Edits to a nanobody modelled against a Corynebacterium MBL fold metallo-hydrolase

Target sequence (possibly a single domain of the protein): MHNRRFNPVLVTSPVRTRSDLFGALANVLYPAERRAPTNLDGLADLLRETRVRRVIVSHWELNDDDSRQLSRVFKDVGVELVR

Starting nanobody (VHH, 126 residues): QVQLVESGGGLVQAGDSLRLSCAASGRTSGTHAMAWFRQAPGKEREFVAAIIFIDRSTYYADSVRGRFTISKDNAKNTVNLRMNSLKSEDTAIYYCAAILEGVLSLLDRPEYYNYWGQGTQVTVSS

Computed backbone of the complex, before any changes:
């Protein structure tokens, strides 16, 4: 896996569900054979082990509850989320 | 189709400044990021700087940080690279590149850029 200091992950496709975000991140940061996370704990694990510093989402279309929960995970693991 | 056209290259002395411009034309409405790469003779193409359009954040290779500034013209899909304190090591062909669509992640990897300009030569003599 890549350690991307000052090299953000840019998600250009719309994020409408939590699975959209998880899939986009795994597609970029995990090897092809590794499954995407399916829950918030799995997302936290992905963010910790890949050491991504910043994620930029160009089209954030999640509901308020999911947005709040996801933002907390990013904050807790110390990864910047730009949406 | 998008076309990228670089301008502003030339021959300068060490310590001088230059400003490169990259104009994007065609179907540009989906542009998410633009970047400069450079290639010196006998070397691989290397990342120089990138700007992300959505938040205007900028990213630089360590070798140019503090000397080069990438910026975007607010009214256009035109990106500039102001190069200050030029060194002989900056001699290269400078290429403009753009990311338009898809799930893309890594600004310093040329394989993630959909479109490329023809390049403009920058030569820095001592």
């Amino acid at each position: 896996m890549h350690n991307r200091r000052f090299n953000p992950v840019l998600v250009t496709s719309p994020v409408r569900t939590r699975s959209d975000l998880f899939g986009a991140l795994a597609n970029v940061l995990y090897p092809a054979e590794r499954r995407a996370p399916t829950n918030l704990d799995g997302l936290a694990d992905l963010l910790r082990e890949t050491r991504v510093r910043r994620v930029i989402v160009s089209h954030w279309e999640l509901n308020d509850d999911d947005s709040r929960q996801l933002s907390r995970v990013f904050k807790d693991v110390g990864v910047e989320l730009v949406r | 189709q998008v076309q990228l056209v670089e301008s502003g290259g030339g021959l300068v002395q060490a310590g001088d400044s230059l400003r490169l411009s990259c104009a994007a034309s065609g179907r540009t409405s989906g542009t998410h990021a633009m970047a400069w790469f450079r290639q010196a003779p006998g070397k691989e193409r290397e990342f120089v700087a990138a700007i992300i359009f959505i938040d205007r954040s900028t990213y630089y290779a360590d070798s140019v940080r503090g000397r080069f500034t990438i910026s975007k013209d607010n009214a256009k899909n035109t990106v500039n690279l102001r190069m200050n304190s030029l060194k002989s090591e900056d001699t290269a062909i400078y290429y403009c590149a753009a990311i338009l669509e898809g799930v893309l992640s890594l600004l310093d990897r040329p394989e993630y850029y959909n479109y490329w300009g023809q390049g403009t030569q920058v030569t820095v003599s001592s």

The site lay around the target's V9–V11 and R54–V57 strands and their adjoining loops. Residues were numbered sequentially along each chain, not by an antibody scheme. All structures and changes in binding came from computation, not experiment.

In the starting model, the binder's H32 in CDR1 rested on target T12. In CDR2, I52 met target I56, I54 met S58, D55 formed a salt bridge with R54, and Y59 lay against P8 while hydrogen bonding to R54. In CDR3, the G102 backbone hydrogen bonded to target T12, L106 and L107 leaned on R4 and P8 respectively, D108 hydrogen bonded to N7, and R109 sat near the similarly charged R4. Every edit was made to the binder, and each round was compared with the best design so far, termed the baseline.

In round 1, G102I+R109Q came out behind in the prediction. The variant could not be placed reliably on the target. G102 had held its backbone against target T12, where a branched side chain may not have fitted. Glutamine at 109 removed a positive charge near target R4, but any benefit of that could not be seen in the pair.

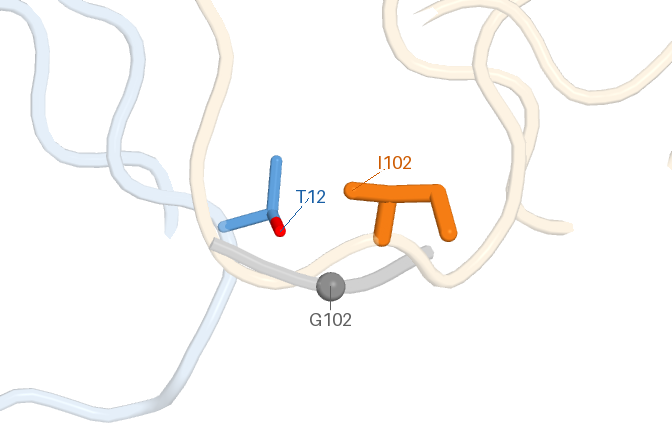
G102I beside target T12, with the old side chain in gray, the new one in orange and the target in blue. Only one of the repeated predictions is pictured each time, with dashes for its possible hydrogen bonds; only those that persist from model to model count as bonds in the text.

Round 2, Y59W+L106V, underperformed in silico and gave no trustworthy model of the complex. Tryptophan lacked the hydroxyl with which Y59 could hydrogen bond to target R54, and it needed more room beside P8. Valine shortened the side chain that had reached target R4. Either change could have been responsible.

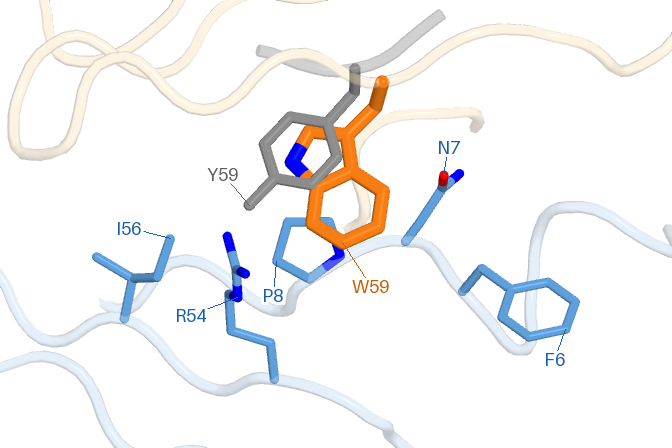
Y59W with target F6, N7, P8, R54 and I56.

D55K+L104Y, in round 3, was expected to be a weaker binder, and its position on the target was uncertain. Lysine put a positive charge where D55 had paired with target R54, plausibly turning attraction into repulsion. L104 had only grazed target L10, V11 and T12, and a tyrosine ring may have been too large there.

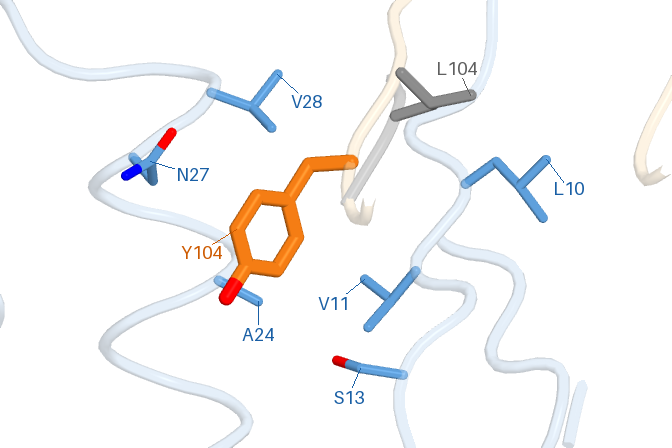
L104Y with target L10, V11, S13, A24, N27 and V28.

Round 4 combined S57H+G102N+L104I+L107R and came out behind in the prediction, with no dependable binding arrangement. S57 and L104, in CDR2 and CDR3, had made only glancing contacts. The more obvious risks were adding a side chain at G102, next to target T12, and replacing the nonpolar L107 on target P8 with a charged residue.

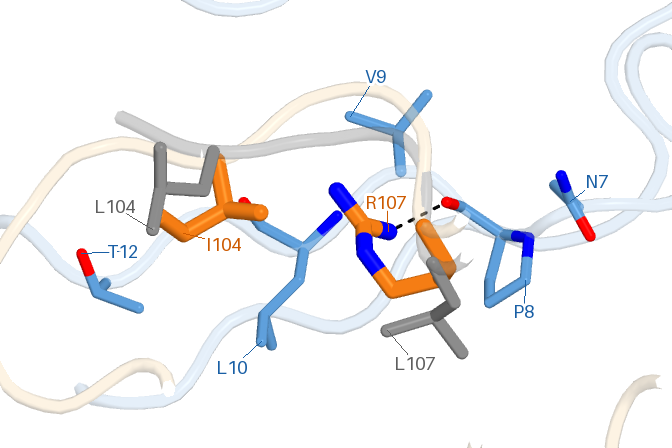
L104I and L107R with target N7, P8, V9, L10 and T12.

I54A+S57W+Y59M+G102R underperformed in silico in round 5. No convincing complex emerged. The edits trimmed the side chain touching target S58, added bulk near R54 and I56, removed the tyrosine that spanned P8 and R54, and put a long charged residue beside T12. Their effects could not be separated.

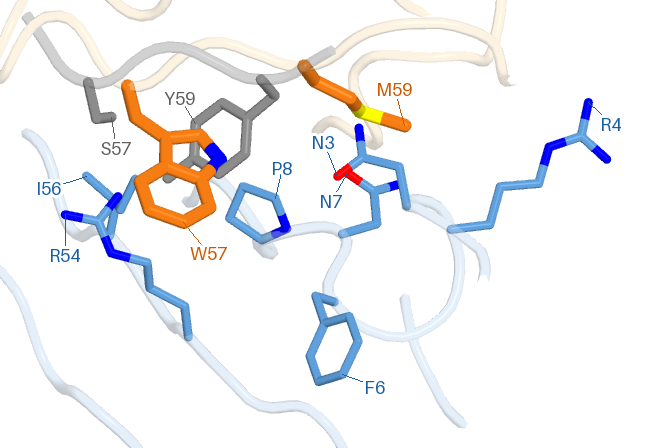
Y59M and S57W with target residues including P8, R54 and I56.

In round 6, L106R alone came out about level with the baseline in the prediction. Leucine had rested against target R4, whereas arginine gave up that contact and merely brushed N7. The leucine's contact therefore seemed to contribute little, and this CDR3 position tolerated a polar residue. The edit was not kept.

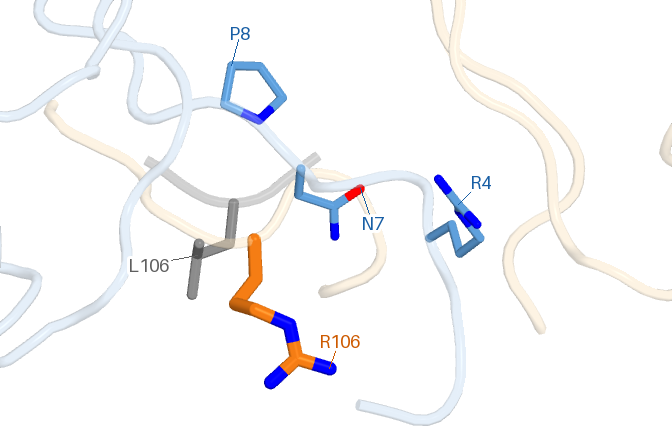
L106R with target R4, N7 and P8.

Round 7, D55E+S57N+G102A+L107I, was expected to be a weaker binder. Although the substitutions were chemically mild, the model no longer settled on a binding position. Glutamate kept the charge facing target R54 but lengthened its reach, asparagine enlarged residue 57, alanine added a methyl group near T12, and isoleucine moved the branch point beside P8. The starting interface may have had little tolerance for changes in shape.

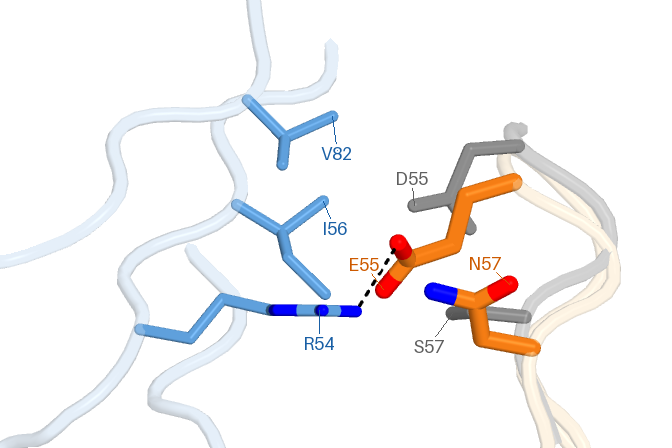
D55E and S57N with target R54, I56 and V82.

With H32Q+D108S, round 8 came out behind in the prediction and left the placement unresolved. Glutamine replaced the ring lying on target T12 with a flexible chain, and serine may have been too short to keep the hydrogen bond from D108 to target N7.

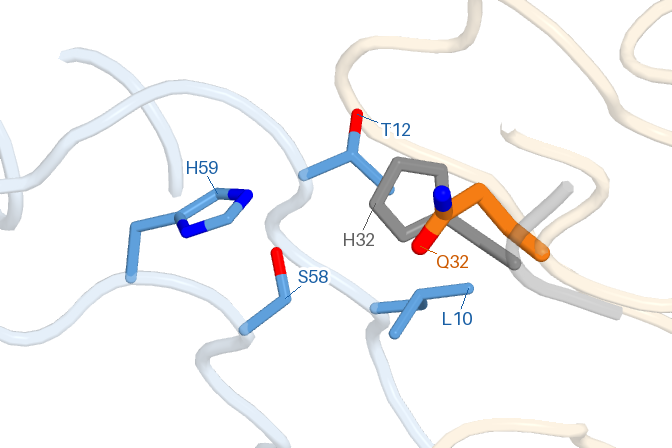
H32Q with target L10, T12, S58 and H59.

Round 9 introduced H32F+I54W+V103W+R109S, which underperformed in silico without yielding a credible complex. Phenylalanine kept a ring near target T12, and serine removed the charge near R4. The tryptophans replaced much smaller residues, I54 against target S58 and V103 at the edge of L10 and T12, so crowding was one possible cause. The starting design remained the baseline.

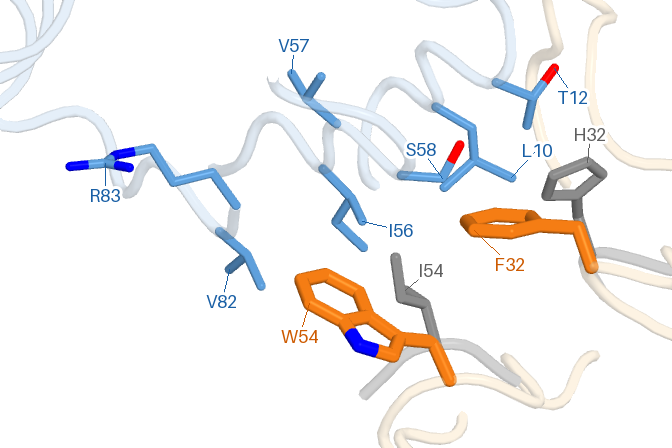
H32F and I54W with target residues including T12, I56, S58 and R83.

In round 10, H32Y+I54L+L104I+L106N came out far ahead in the prediction and became the baseline. Where histidine had rested on target T12, Y32 also covered S58 and H59 and hydrogen bonded to H59, as suited a longer ring with a polar tip. Residue 54 shifted its contact from target S58 to the nonpolar I56. I104 lay against target L10 and formed a backbone-to-backbone hydrogen bond with it, while N106 left R4 and only skimmed N7 and P8.

Unedited binder residues gained contacts too: I52 with target L10, V103 with V11, and G102 through a backbone-to-backbone hydrogen bond with T12. CDR3 thus appeared to pair with the target strand much as neighbouring strands do in a sheet, a geometry that isoleucine generally favors. No single edit could be credited, and L104I had also been part of the weaker round 4 variant.

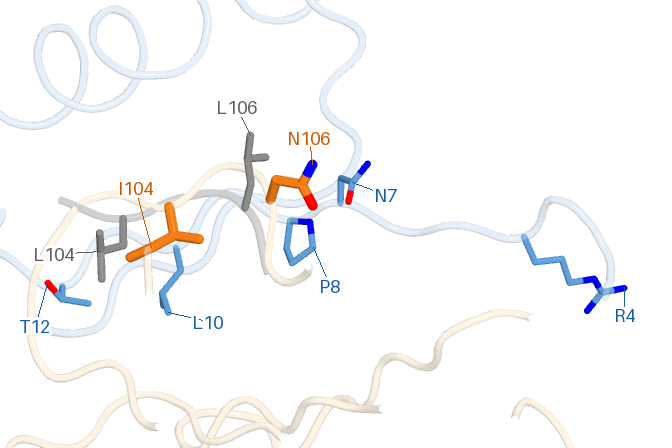
L104I and L106N with target R4, N7, P8, L10 and T12.

L100V, in round 11, outperformed the baseline in silico and was carried forward. Neither leucine nor valine at this CDR3 position touched the target consistently, so the contacts did not explain the gain. An indirect effect on the shape of the loop was possible.

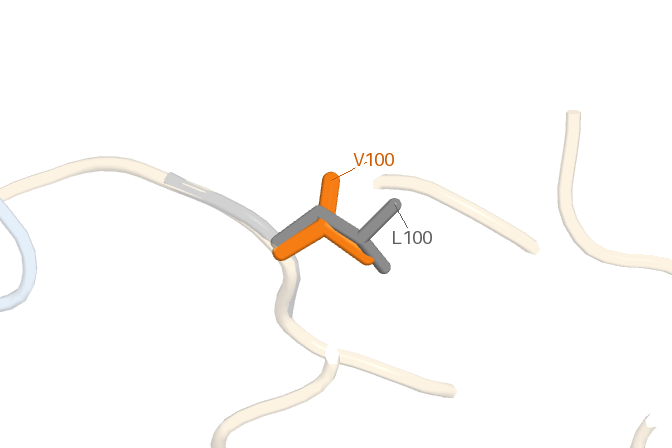
L100V, with no target residue near enough to be drawn.

Round 12, I99Q+N106L, was expected to be a much weaker binder, and the complex could no longer be modelled with confidence. I99 had lightly touched target L10 and T12, and glutamine made that spot polar. N106 by now hydrogen bonded to target N7, which a leucine side chain could not do. Since position 106 had been indifferent to an earlier swap, albeit in another background, the loss could not simply be assigned to it.

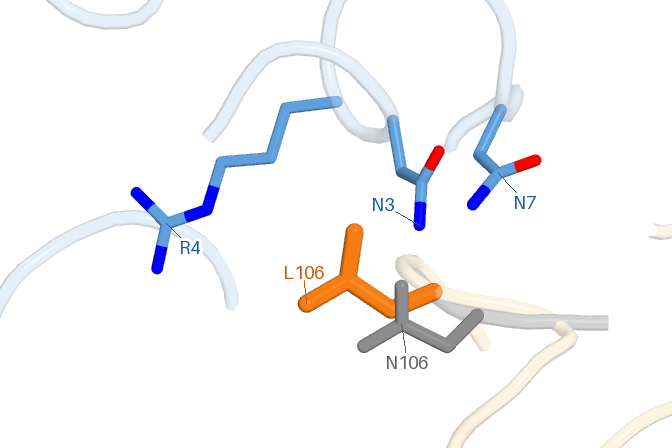
N106L with target N3, R4 and N7.

In round 13, Y32L+D108G fell far behind in the prediction. L32 still reached target T12 but lost S58, H59 and the hydrogen bond to H59. The binder's I52 and V103 also lost their contacts with target L10 and V11. D108 had only grazed target H2, so the tyrosine was the likelier cause, although glycine at 108 could have loosened CDR3.

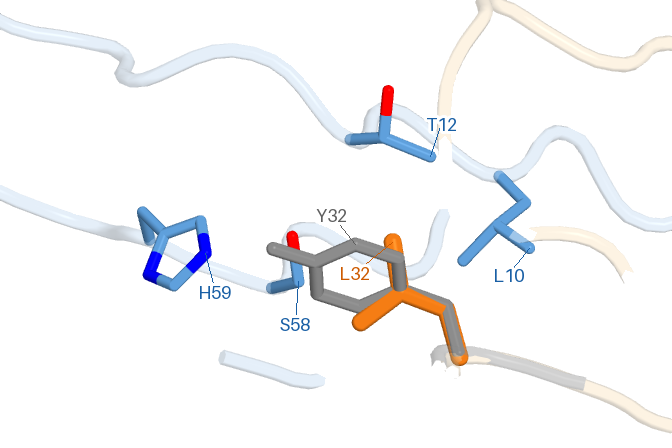
Y32L with target L10, T12, S58 and H59.

T31I+S105P, in round 14, was expected to be a stronger binder and became the baseline. Residue 31 in CDR1 had no lasting target contact before or after. Proline at 105 lay against V28 on the target helix, as serine had, while I104 lost its packing with target L10. The contacts alone did not account for the gain. Proline may have stiffened CDR3 and offered V28 a more nonpolar partner, but it was not tested separately.

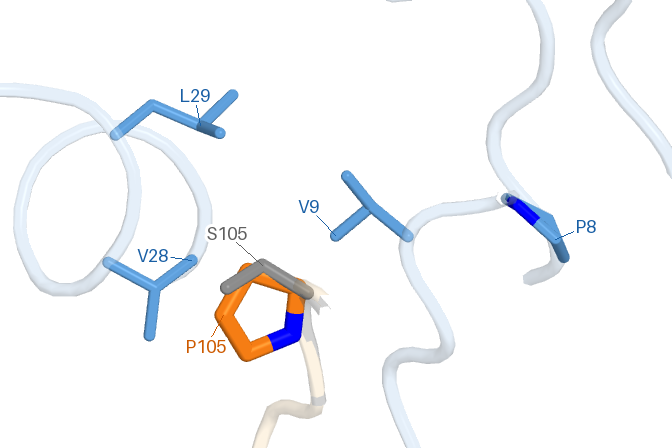
S105P with target P8, V9, V28 and L29.

Round 15, D55N+G102S+N106Y+R109K, underperformed by a wide margin in silico and had no reliable placement. D55 in this baseline lay against target V82, and R109 was not regularly in contact, so the conservative swaps there looked less disruptive. Serine may have disturbed the backbone hydrogen bonds from G102 to target T12, and tyrosine replaced the small amide bonded to N7.

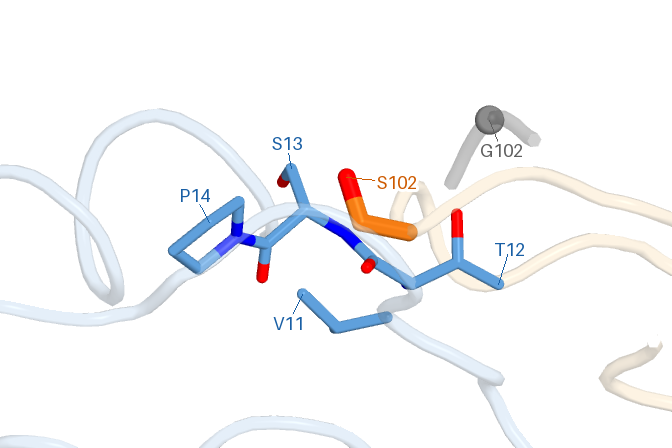
G102S, laid onto the earlier design's pose, with target V11, T12, S13 and P14.

Y32H+E101K+N106G+R109P came out well behind in the prediction in round 16. Histidine stayed on target T12 and hydrogen bonded to S58, but no longer engaged H59. G106 lost the hydrogen bond to target N7, and the binder's I52 parted from L10. New contacts from I104 to target L10 and from D108 to N7 evidently did not compensate. Residue 101 still only brushed T12 and residue 109 stayed clear of the target, although a charge reversal and a proline could each have altered the loop.

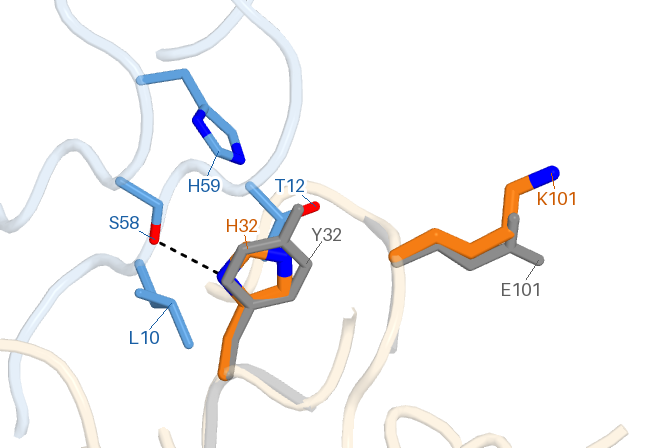
Y32H and E101K with target L10, T12, S58 and H59.

In round 17, D55L+Y59T+D108Q+R109Y was expected to be a far weaker binder, with no well-defined complex. Threonine was probably too small to replace the Y59 ring, which covered target F6, N7 and P8. Leucine might have suited target V82 but removed a negative charge from a region near R54. Residues 108 and 109 had made little or no contact.

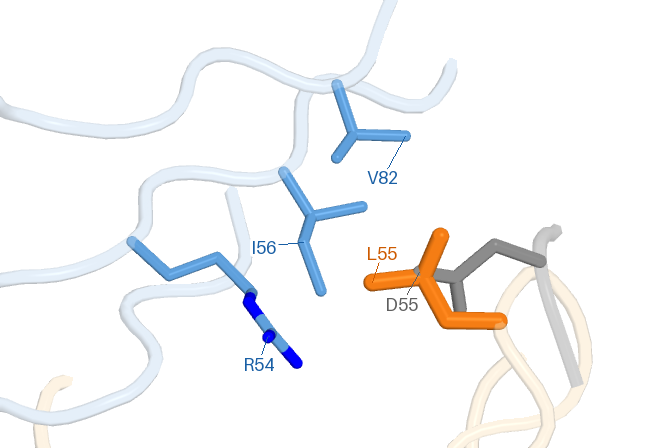
D55L with target R54, I56 and V82.

Round 18, Y32D+I99W+P105L+L107F, underperformed heavily in silico and could not be positioned with any certainty. Each edit altered an existing contact. Aspartate removed the ring spanning target T12, S58 and H59, tryptophan and phenylalanine enlarged the residues on L10 and P8, and leucine released the backbone constraint beside V28.

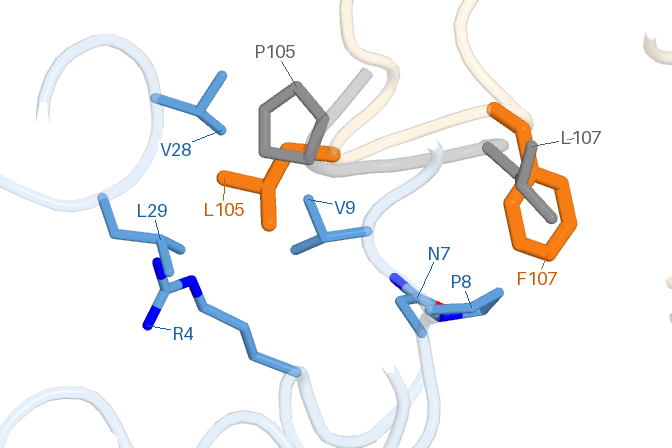
P105L and L107F with target residues including P8, V9, V28 and L29.

The best design overall was that of round 14, carrying T31I+H32Y+I54L+L100V+L104I+S105P+L106N. It came out far ahead of the start in the prediction, and its interface was modelled with confidence.

Final sequence: QVQLVESGGGLVQAGDSLRLSCAASGRTSGIYAMAWFRQAPGKEREFVAAIIFLDRSTYYADSVRGRFTISKDNAKNTVNLRMNSLKSEDTAIYYCAAIVEGVIPNLDRPEYYNYWGQGTQVTVSS

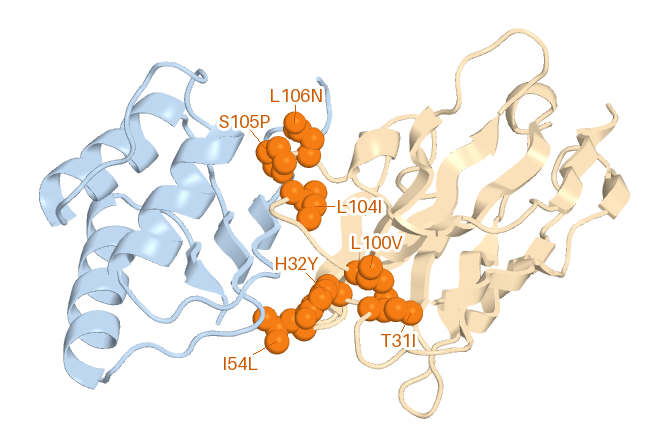
The final complex, with the target in pale blue, the binder in pale orange and the side chains that differ from the start as orange spheres.

Overall, the predictions favored a CDR3 that ran along the target strand, with backbone hydrogen bonds from G102 to T12 and from I104 to L10. Moderately sized nonpolar binder residues surrounded this pairing: I52 and I99 on target L10, I52 and L54 on I56, V103 on V11, A24 and V28, P105 on V28, and L107 on P8. Tyrosines served both flanks, Y32 covering target T12, S58 and H59 with a hydrogen bond to H59, and Y59 covering F6, N7 and P8. The small amide of N106 suited target N7, while D55 ended against V82 rather than in its initial salt bridge. Valine was preferred to leucine at 100 despite making no consistent contact.

The predictions argued against adding any of the tested side chains at 102, replacing either tyrosine with a smaller residue, or putting large aromatics at 54, 99, 103, 104 or 107. Each of these was tested only alongside other edits, so they stood as patterns rather than isolated effects.